Target, a type II toxin-antitoxin system RelE/ParE family toxin from the Terrabacteria group: MYEIIFYDTADGKCPVQDFLDSLDSKFLAKTLRTIDLLETNGPLLREPYSKPLENGIFELRTKHGSDINRVFYFFIIGQKIILTNGIIKKTNKTPKSAIDLAKKYKTDYEWRHRNEQL

Starting binder, a 120-residue nanobody (VHH): QVQLQESGGGLVQPGGSLRLSCAASGLTSIYYLMSWYRQAPGKERELVATTNNRGKVIQYADSVKGRFTISRDNAKNTVSLQMNSLKPEDTAVYYCNLLALGRGGVNEYWGQGTQVTVSS

The two are predicted to dock like this:
Amino acid sequence: MYEIIFYDTADGKCPVQDFLDSLDSKFLAKTLRTIDLLETNGPLLREPYSKPLENGIFELRTKHGSDINRVFYFFIIGQKIILTNGIIKKTNKTPKSAIDLAKKYKTDYEWRHRNEQL
Amino acid sequence: QVQLQESGGGLVQPGGSLRLSCAASGLTSIYYLMSWYRQAPGKERELVATTNNRGKVIQYADSVKGRFTISRDNAKNTVSLQMNSLKPEDTAVYYCNLLALGRGGVNEYWGQGTQVTVSS
Repeated sequence: MYEIIFYDTADGKCPVQDFLDSLDSKFLAKTLRTIDLLETNGPLLREPYSKPLENGIFELRTKHGSDINRVFYFFIIGQKIILTNGIIKKTNKTPKSAIDLAKKYKTDYEWRHRNEQL
Repeated sequence: QVQLQESGGGLVQPGGSLRLSCAASGLTSIYYLMSWYRQAPGKERELVATTNNRGKVIQYADSVKGRFTISRDNAKNTVSLQMNSLKPEDTAVYYCNLLALGRGGVNEYWGQGTQVTVSS
């Protein structure tokens, strides 16, 4: 079982929190259940719920009607999962800009926590 | 263990107001929703309003928009429902609900309920 952690920017913002706050209640509840599957399964979680992307970034996928949201995440040492940001798109294609943002947040997290993981 | 305690129910005349409160204890989740549901006799329990752990309003039922306001109180882990312009149709047992993302999954908690009666 893995520990879920929300990434915070250096100035204290939490993009995943802001994303979850933007969802209607049914979509939000479904998204929380999908995060629970990630906590339970960790790196074993597969399609349709999880897809590896690039640079150690994964996407967690939740479908509600014609909408799909995606929450990006990566693993760190100690059975921990860092959720970075989320988006909603009606298409199956994940925008490059959202992936680039997740990579930026992963780099920021790793730098600021470098003395904790070594 | 998470525990929810509702208060503030009672008898009120049509057009009156009541304020319900729900205090949560033992809550350590990184993300949670607090909601008010209501159930009238012979009817299904229905969602009234939802807010999150930051006080952001997520949803109101259409039947209460403009009359009810969900908010977090200055007291920690307390959520309130301000009910204005009450109608006989608002008569129900009101339940506090917590849906929390925590260790070992999503957990749902219910309060005991508080009676609201709107009657002349």

The site comprised a helical surface of the target, from Gln17 to Glu39, and the adjoining strand bearing Glu3, Ile4 and Phe6. In the starting complex, the binder's CDR1 lay against hydrophobic residues including Phe6, Leu28 and Leu32, CDR2 met Gln17, Asp21 and Ser25, and CDR3 reached Leu32, Ile35, Asp36 and Glu39.

All structures and binding effects described here were computed, and none is an experimental result. Residues are numbered sequentially along each chain, without an antibody numbering scheme. The parent sequence in each round was the best design up to that point.

## Round 1: Val106→Leu

After Val106→Leu in CDR3, the binder showed a large gain in predicted affinity. Valine had packed only on target Leu32. Leucine also reached Arg33 and Asp36 and formed a backbone hydrogen bond to Asp36, while binder Arg103 gained a salt bridge with target Glu3. The longer side chain probably seated the loop better against the helix. This variant became the parent sequence.

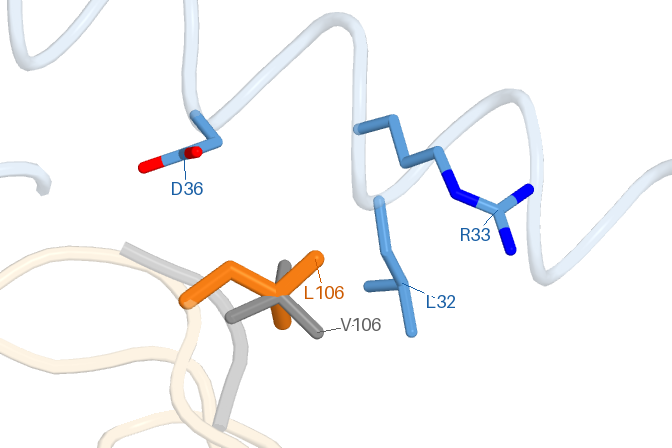
Val106→Leu beside target Leu32, Arg33 and Asp36, with the old side chain gray, the new one orange and target residues blue. Only one of the repeated predictions is pictured each time, with dashes for its possible hydrogen bonds; a bond that most other predictions lack is treated as absent in the text.

## Round 2: Asn52→Ile

It seemed that Asn52→Ile in CDR2 left predicted affinity about where it was. A hydrogen bond to target Asp21 gave way to packing against the same residue, which may have offset the loss. The parent sequence was retained.

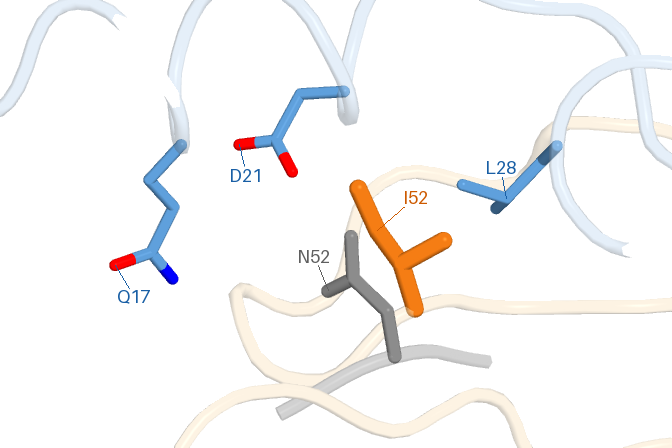
Asn52→Ile with target Gln17, Asp21 and Leu28.

## Round 3: Gly105→Ser

With Gly105→Ser in CDR3, the binder was modelled to hold the target far less firmly. Glycine had only grazed target Asp36 and Glu39. Serine made a backbone hydrogen bond to Asp36, and binder Gly104 made one to target Thr40, but salt bridges from binder Arg54 to Asp21 and Arg103 to Glu3 disappeared. The loop may have depended on glycine's backbone freedom. Serine was not kept.

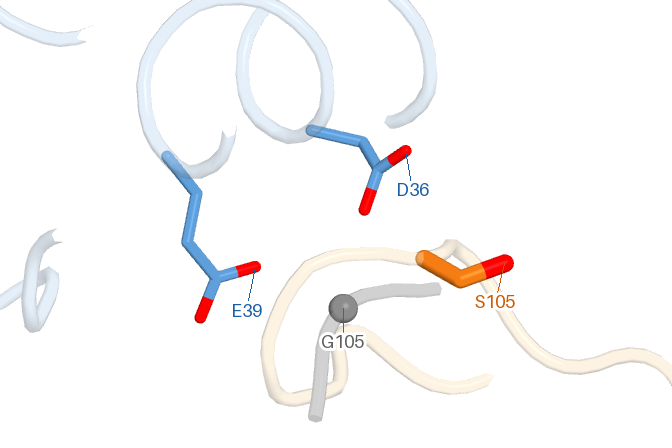
Gly105→Ser with target Asp36 and Glu39.

## Round 4: Ile30→Thr and Gly104→Val

After Ile30→Thr in CDR1 and Gly104→Val in CDR3, computed affinity fell below that of the parent sequence. Isoleucine had covered target Ile4 and Phe6, whereas the smaller, more polar threonine met only Phe6. Position 104 exchanged a glancing contact with target Glu39 for one with Met1, and binder Leu101 gained packing on Phe6. Either reduced hydrophobic cover or a stiffer loop could have been responsible. Both substitutions were discarded.

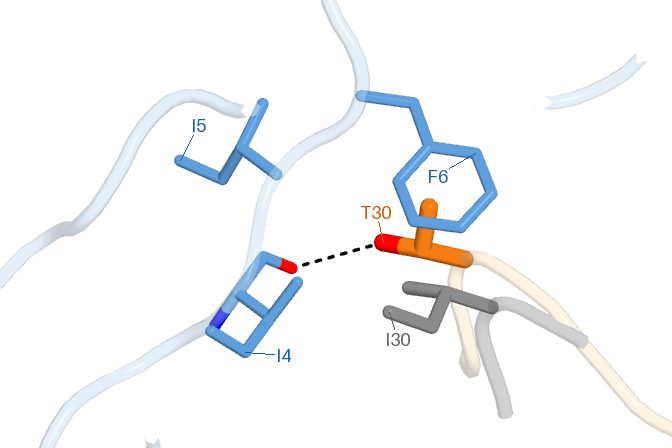
Ile30→Thr with target Ile4, Ile5 and Phe6.

## Round 5: Arg103→Tyr

Arg103→Tyr in CDR3 appeared to leave predicted affinity lower. Arginine had both packed on target Glu3 and formed a salt bridge with it. Tyrosine preserved the packing and added a backbone hydrogen bond to target Glu39, but this evidently did not replace the charge pair. Arginine was retained.

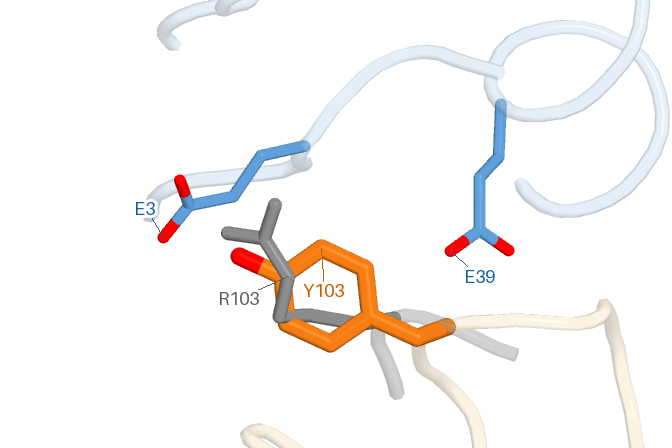
Arg103→Tyr with target Glu3 and Glu39.

## Round 6: Gly105→Glu

With Gly105→Glu, the binder was expected to hold the target much less firmly. Glutamate made no stable target contact, and neighboring Leu106 lost its packing on target Leu32. A negative charge near target Asp36 and Glu39 was plausibly unfavorable, although the earlier result with neutral serine suggested that losing glycine was itself costly. The parent sequence was unchanged.

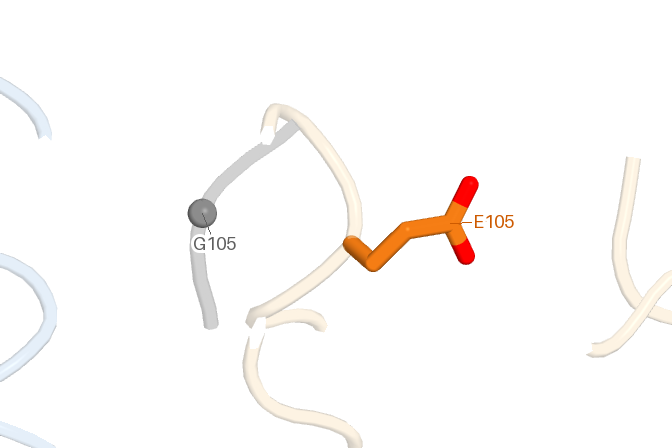
Gly105→Glu, with the old binder overlaid on the new pose and no target residue near enough to be drawn.

## Round 7: Asn52→Ser

After Asn52→Ser, the binder showed a gain in predicted affinity. Serine preserved the hydrogen bond to target Asp21 with a shorter side chain. Binder Ile58 gained packing on Asp21 and Leu99 on target Leu32, while the hydrogen bond from binder Gln59 moved to the backbone of target Ser25. The smaller donor may have let the surrounding residues settle closer. Ser52 was carried forward.

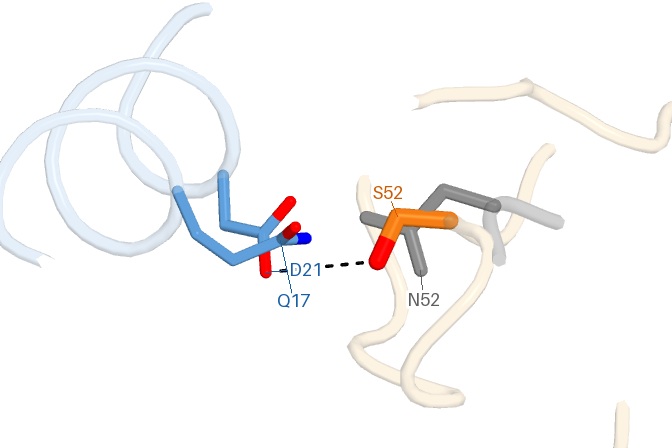
Asn52→Ser with target Gln17 and Asp21.

## Round 8: Leu33→Val

It seemed that Leu33→Val in CDR1 left computed affinity essentially unchanged. Leucine had spanned target Leu28 and Leu32, and the shorter valine reached only Leu28. A new hydrogen bond from binder Thr50 to target Ser25 may have compensated. Leucine stayed in the parent sequence.

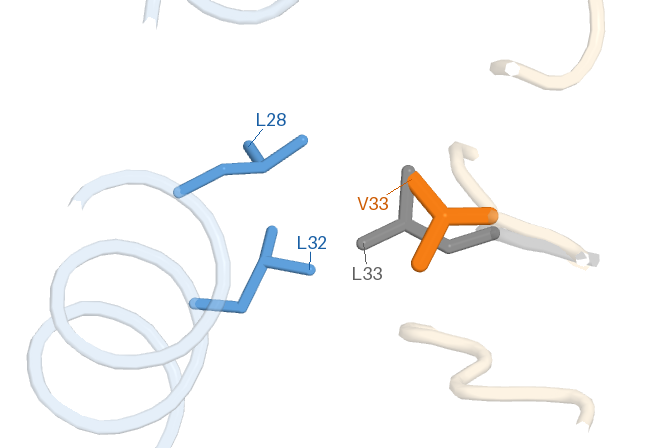
Leu33→Val with target Leu28 and Leu32.

## Round 9: Leu106→Met

With Leu106→Met, the modelled hold on the target was far weaker. Methionine still packed on target Leu32 and Arg33 but lost both the packing and the backbone hydrogen bond at Asp36, which bonded to the backbone of binder Gly105 instead. Binder Leu33 also left Leu32, and Gln59 rearranged at target Ser25. The flexible, unbranched chain probably fitted this surface less well than leucine, which was retained.

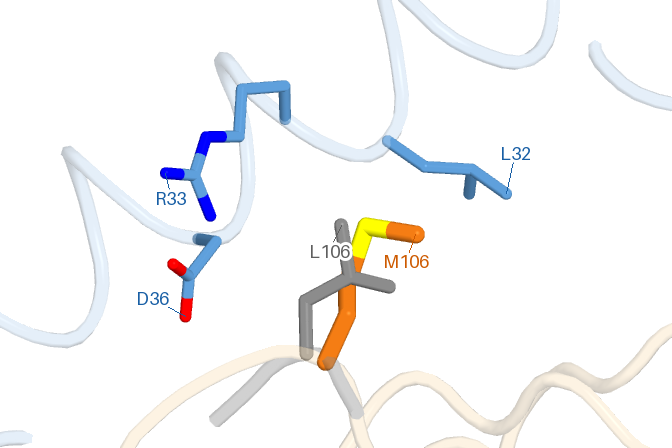
Leu106→Met with target Leu32, Arg33 and Asp36.

## Round 10: Leu106→Val

After Leu106→Val, which restored the starting residue, the binder showed a loss in predicted affinity. Valine now touched target Leu32, Arg33 and Asp36, but lacked leucine's backbone hydrogen bond to Asp36. Binder Leu33 and Leu99 both lost contact with Leu32. New polar contacts, including a salt bridge from binder Arg103 to target Glu39, apparently did not make up the difference. Leucine remained, its length and branching seemingly both useful.

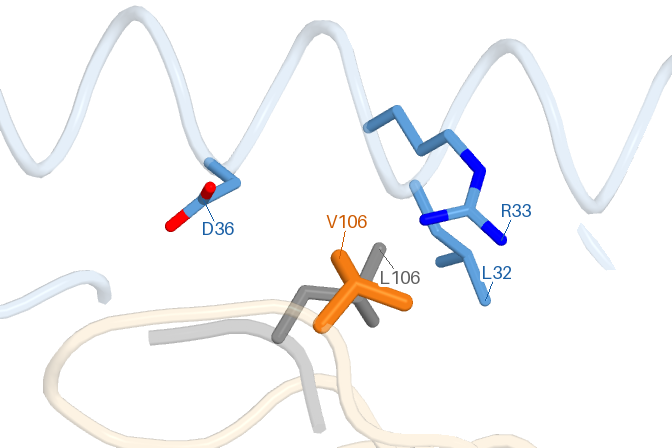
Leu106→Val with target Leu32, Arg33 and Asp36.

## Round 11: Arg54→Phe and Leu101→Tyr

Arg54→Phe in CDR2 and Leu101→Tyr in CDR3 together appeared to leave predicted affinity much lower. Phenylalanine packed on target Gln17, as arginine had. Tyrosine extended leucine's contact with target Ile35 to Ile4 and Asp36 and hydrogen-bonded to Glu39. However, binder Ile30 lost its packing on Ile4, Arg103 its packing on Glu3, and Asn53 its hydrogen bond to Gln17. The rings may have displaced their neighbors, though their separate effects were unresolved. Neither was kept.

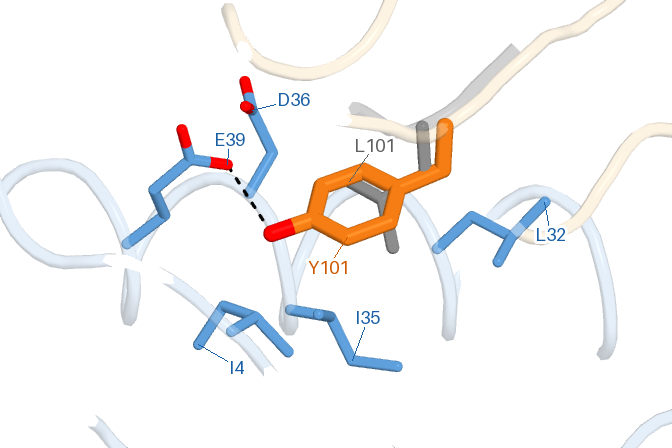
Leu101→Tyr with target Ile4, Leu32, Ile35, Asp36 and Glu39.

## Round 12: Arg54→Tyr and Ile58→Leu

With Arg54→Tyr and Ile58→Leu, both in CDR2, the binder was predicted to hold the target far less firmly. Tyrosine kept the packing on target Gln17 and hydrogen-bonded to it, while binder Asn53 lost its own bond there. Isoleucine had covered target Asp21, Ser25 and Leu28, but leucine met only Asp21. Poorer packing or removal of a positive charge near acidic target residues could each have contributed. The pair was discarded.

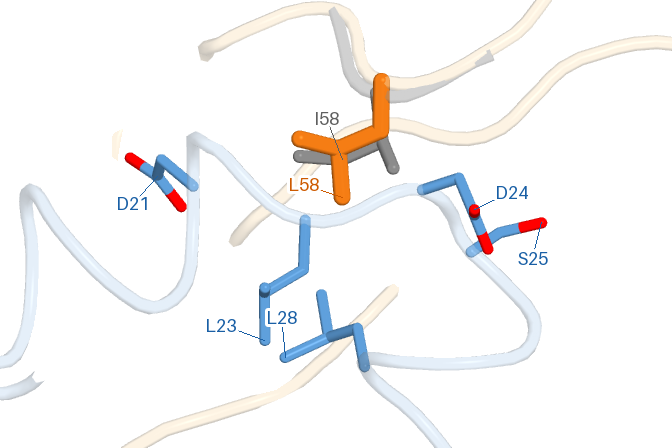
Ile58→Leu with target Asp21, Leu23, Asp24, Ser25 and Leu28.

## Round 13: Ile58→Tyr

After Ile58→Tyr alone, the binder showed a large loss in computed affinity. Tyrosine retained packing on target Asp21, Ser25 and Leu28 and added hydrogen bonds to Asp21 and the Leu20 backbone. Elsewhere, binder Leu33 came away from target Leu32 and Leu99 from Ala29, and Gln59 lost its bond to the Ser25 backbone while forming another with that residue. The ring may have gained local contacts at the expense of the wider fit. Isoleucine was retained.

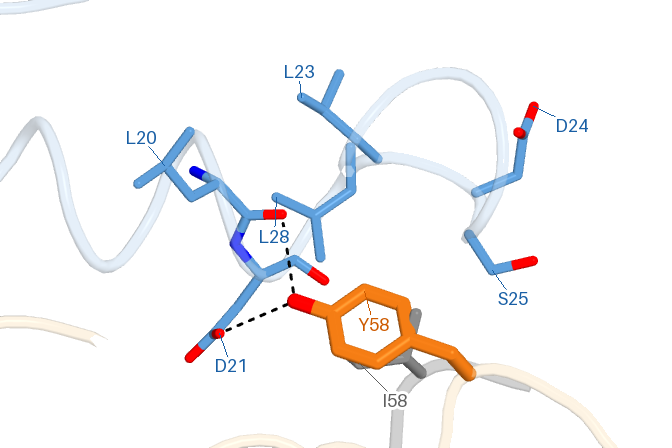
Ile58→Tyr with target Leu20, Asp21, Leu23, Asp24, Ser25 and Leu28.

## Round 14: Ser29→Ala and Lys56→Ala

It seemed that Ser29→Ala in CDR1 and Lys56→Ala in CDR2 left predicted affinity higher. Position 29 had no stable target contact before or after, and alanine at 56 packed on target Asp21 as lysine had. The contacts did not explain the gain, and neither substitution could be credited alone. Both entered the parent sequence.

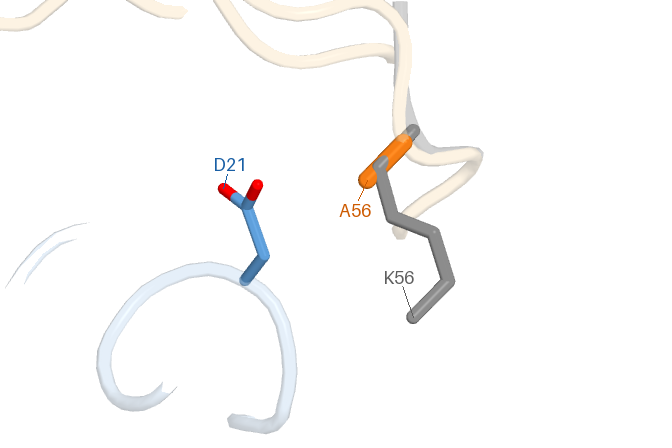
Lys56→Ala with target Asp21.

## Round 15: Gly105→Leu

With Gly105→Leu, the binder was modelled to hold the target less firmly. Glycine had lightly touched target Asp36 and Glu39, and leucine merely brushed Asp36. Polar, acidic and hydrophobic replacements had now all fared worse, suggesting that the loop needed glycine's small size or flexibility. Glycine was retained.

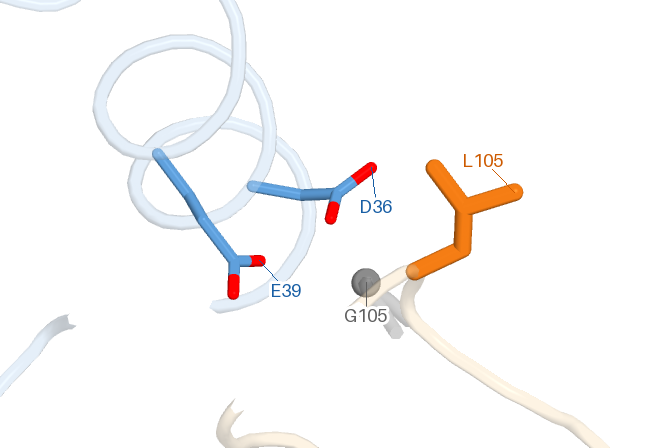
Gly105→Leu with target Asp36 and Glu39.

## Round 16: Ser52→Asp and Arg54→Asp

After Ser52→Asp and Arg54→Asp, predicted affinity fell far below that of the parent sequence, and the binder adopted a different pose. Position 52 lost its hydrogen bond to target Asp21 and only grazed Ser25. Position 54, formerly against target Gln17, had no stable contact. The added carboxylates were probably repelled by target Asp18 and Asp21, although neither substitution was tested alone. Neither was kept.

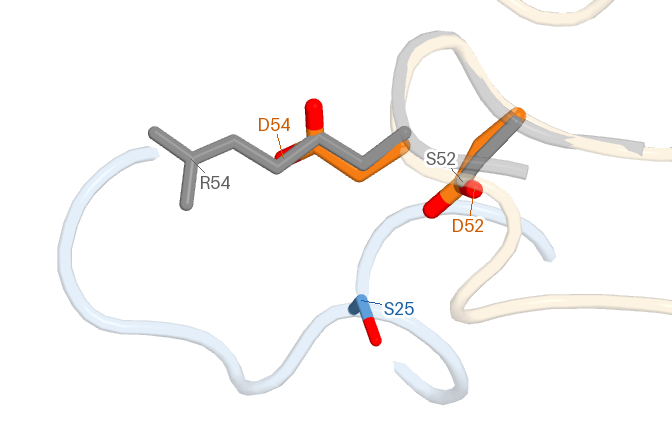
Ser52→Asp and Arg54→Asp with target Ser25, showing the old binder overlaid on the new pose.

## Final design and interface preferences

The best design overall came from round 14 and carried Ser29→Ala, Asn52→Ser, Lys56→Ala and Val106→Leu. Its predicted affinity was far above that of the starting binder, and its interface was modelled with confidence.

Final sequence: QVQLQESGGGLVQPGGSLRLSCAASGLTAIYYLMSWYRQAPGKERELVATTSNRGAVIQYADSVKGRFTISRDNAKNTVSLQMNSLKPEDTAVYYCNLLALGRGGLNEYWGQGTQVTVSS

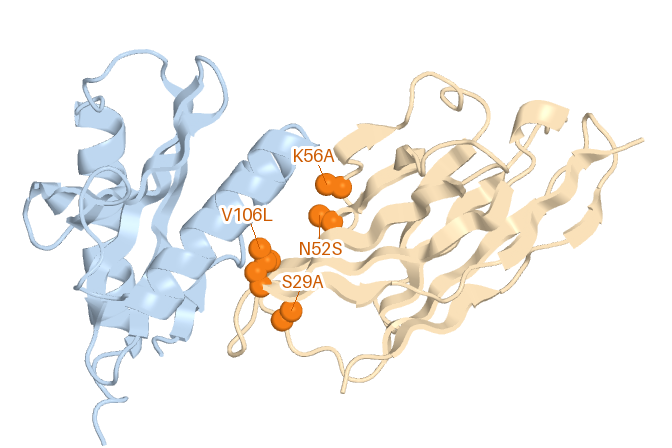
The whole final complex, with the target pale blue, the binder pale orange and side chains that differ from the start as orange spheres.

The predictions favored hydrophobic cover from CDR1. Binder Ile30 lay on target Ile4 and Phe6, and Tyr31, which was never varied, spanned Phe6, Gln17, Leu20, Leu28 and Leu32 while hydrogen-bonding to Asp21. Position 33 accepted leucine or valine.

In CDR2, they favored a small, neutral hydrogen-bond donor at 52 facing target Asp21, and isoleucine at 58 across Asp21, Ser25 and Leu28. Binder Asn53 and Gln59 supplied hydrogen bonds to target Gln17 and Ser25. Arg54 was best left in place, although it was only replaced in paired substitutions.

In CDR3, they favored leucine at 106 against target Leu32, Arg33 and Asp36, arginine at 103 opposite Glu3, and glycine at 105, with Leu101 resting on Ile35 and Asp36. They disfavored side chains at 105, acidic residues facing the target's acidic patches, and variants with aromatic rings at 54, 58, 101 or 103, even where those rings added hydrogen bonds.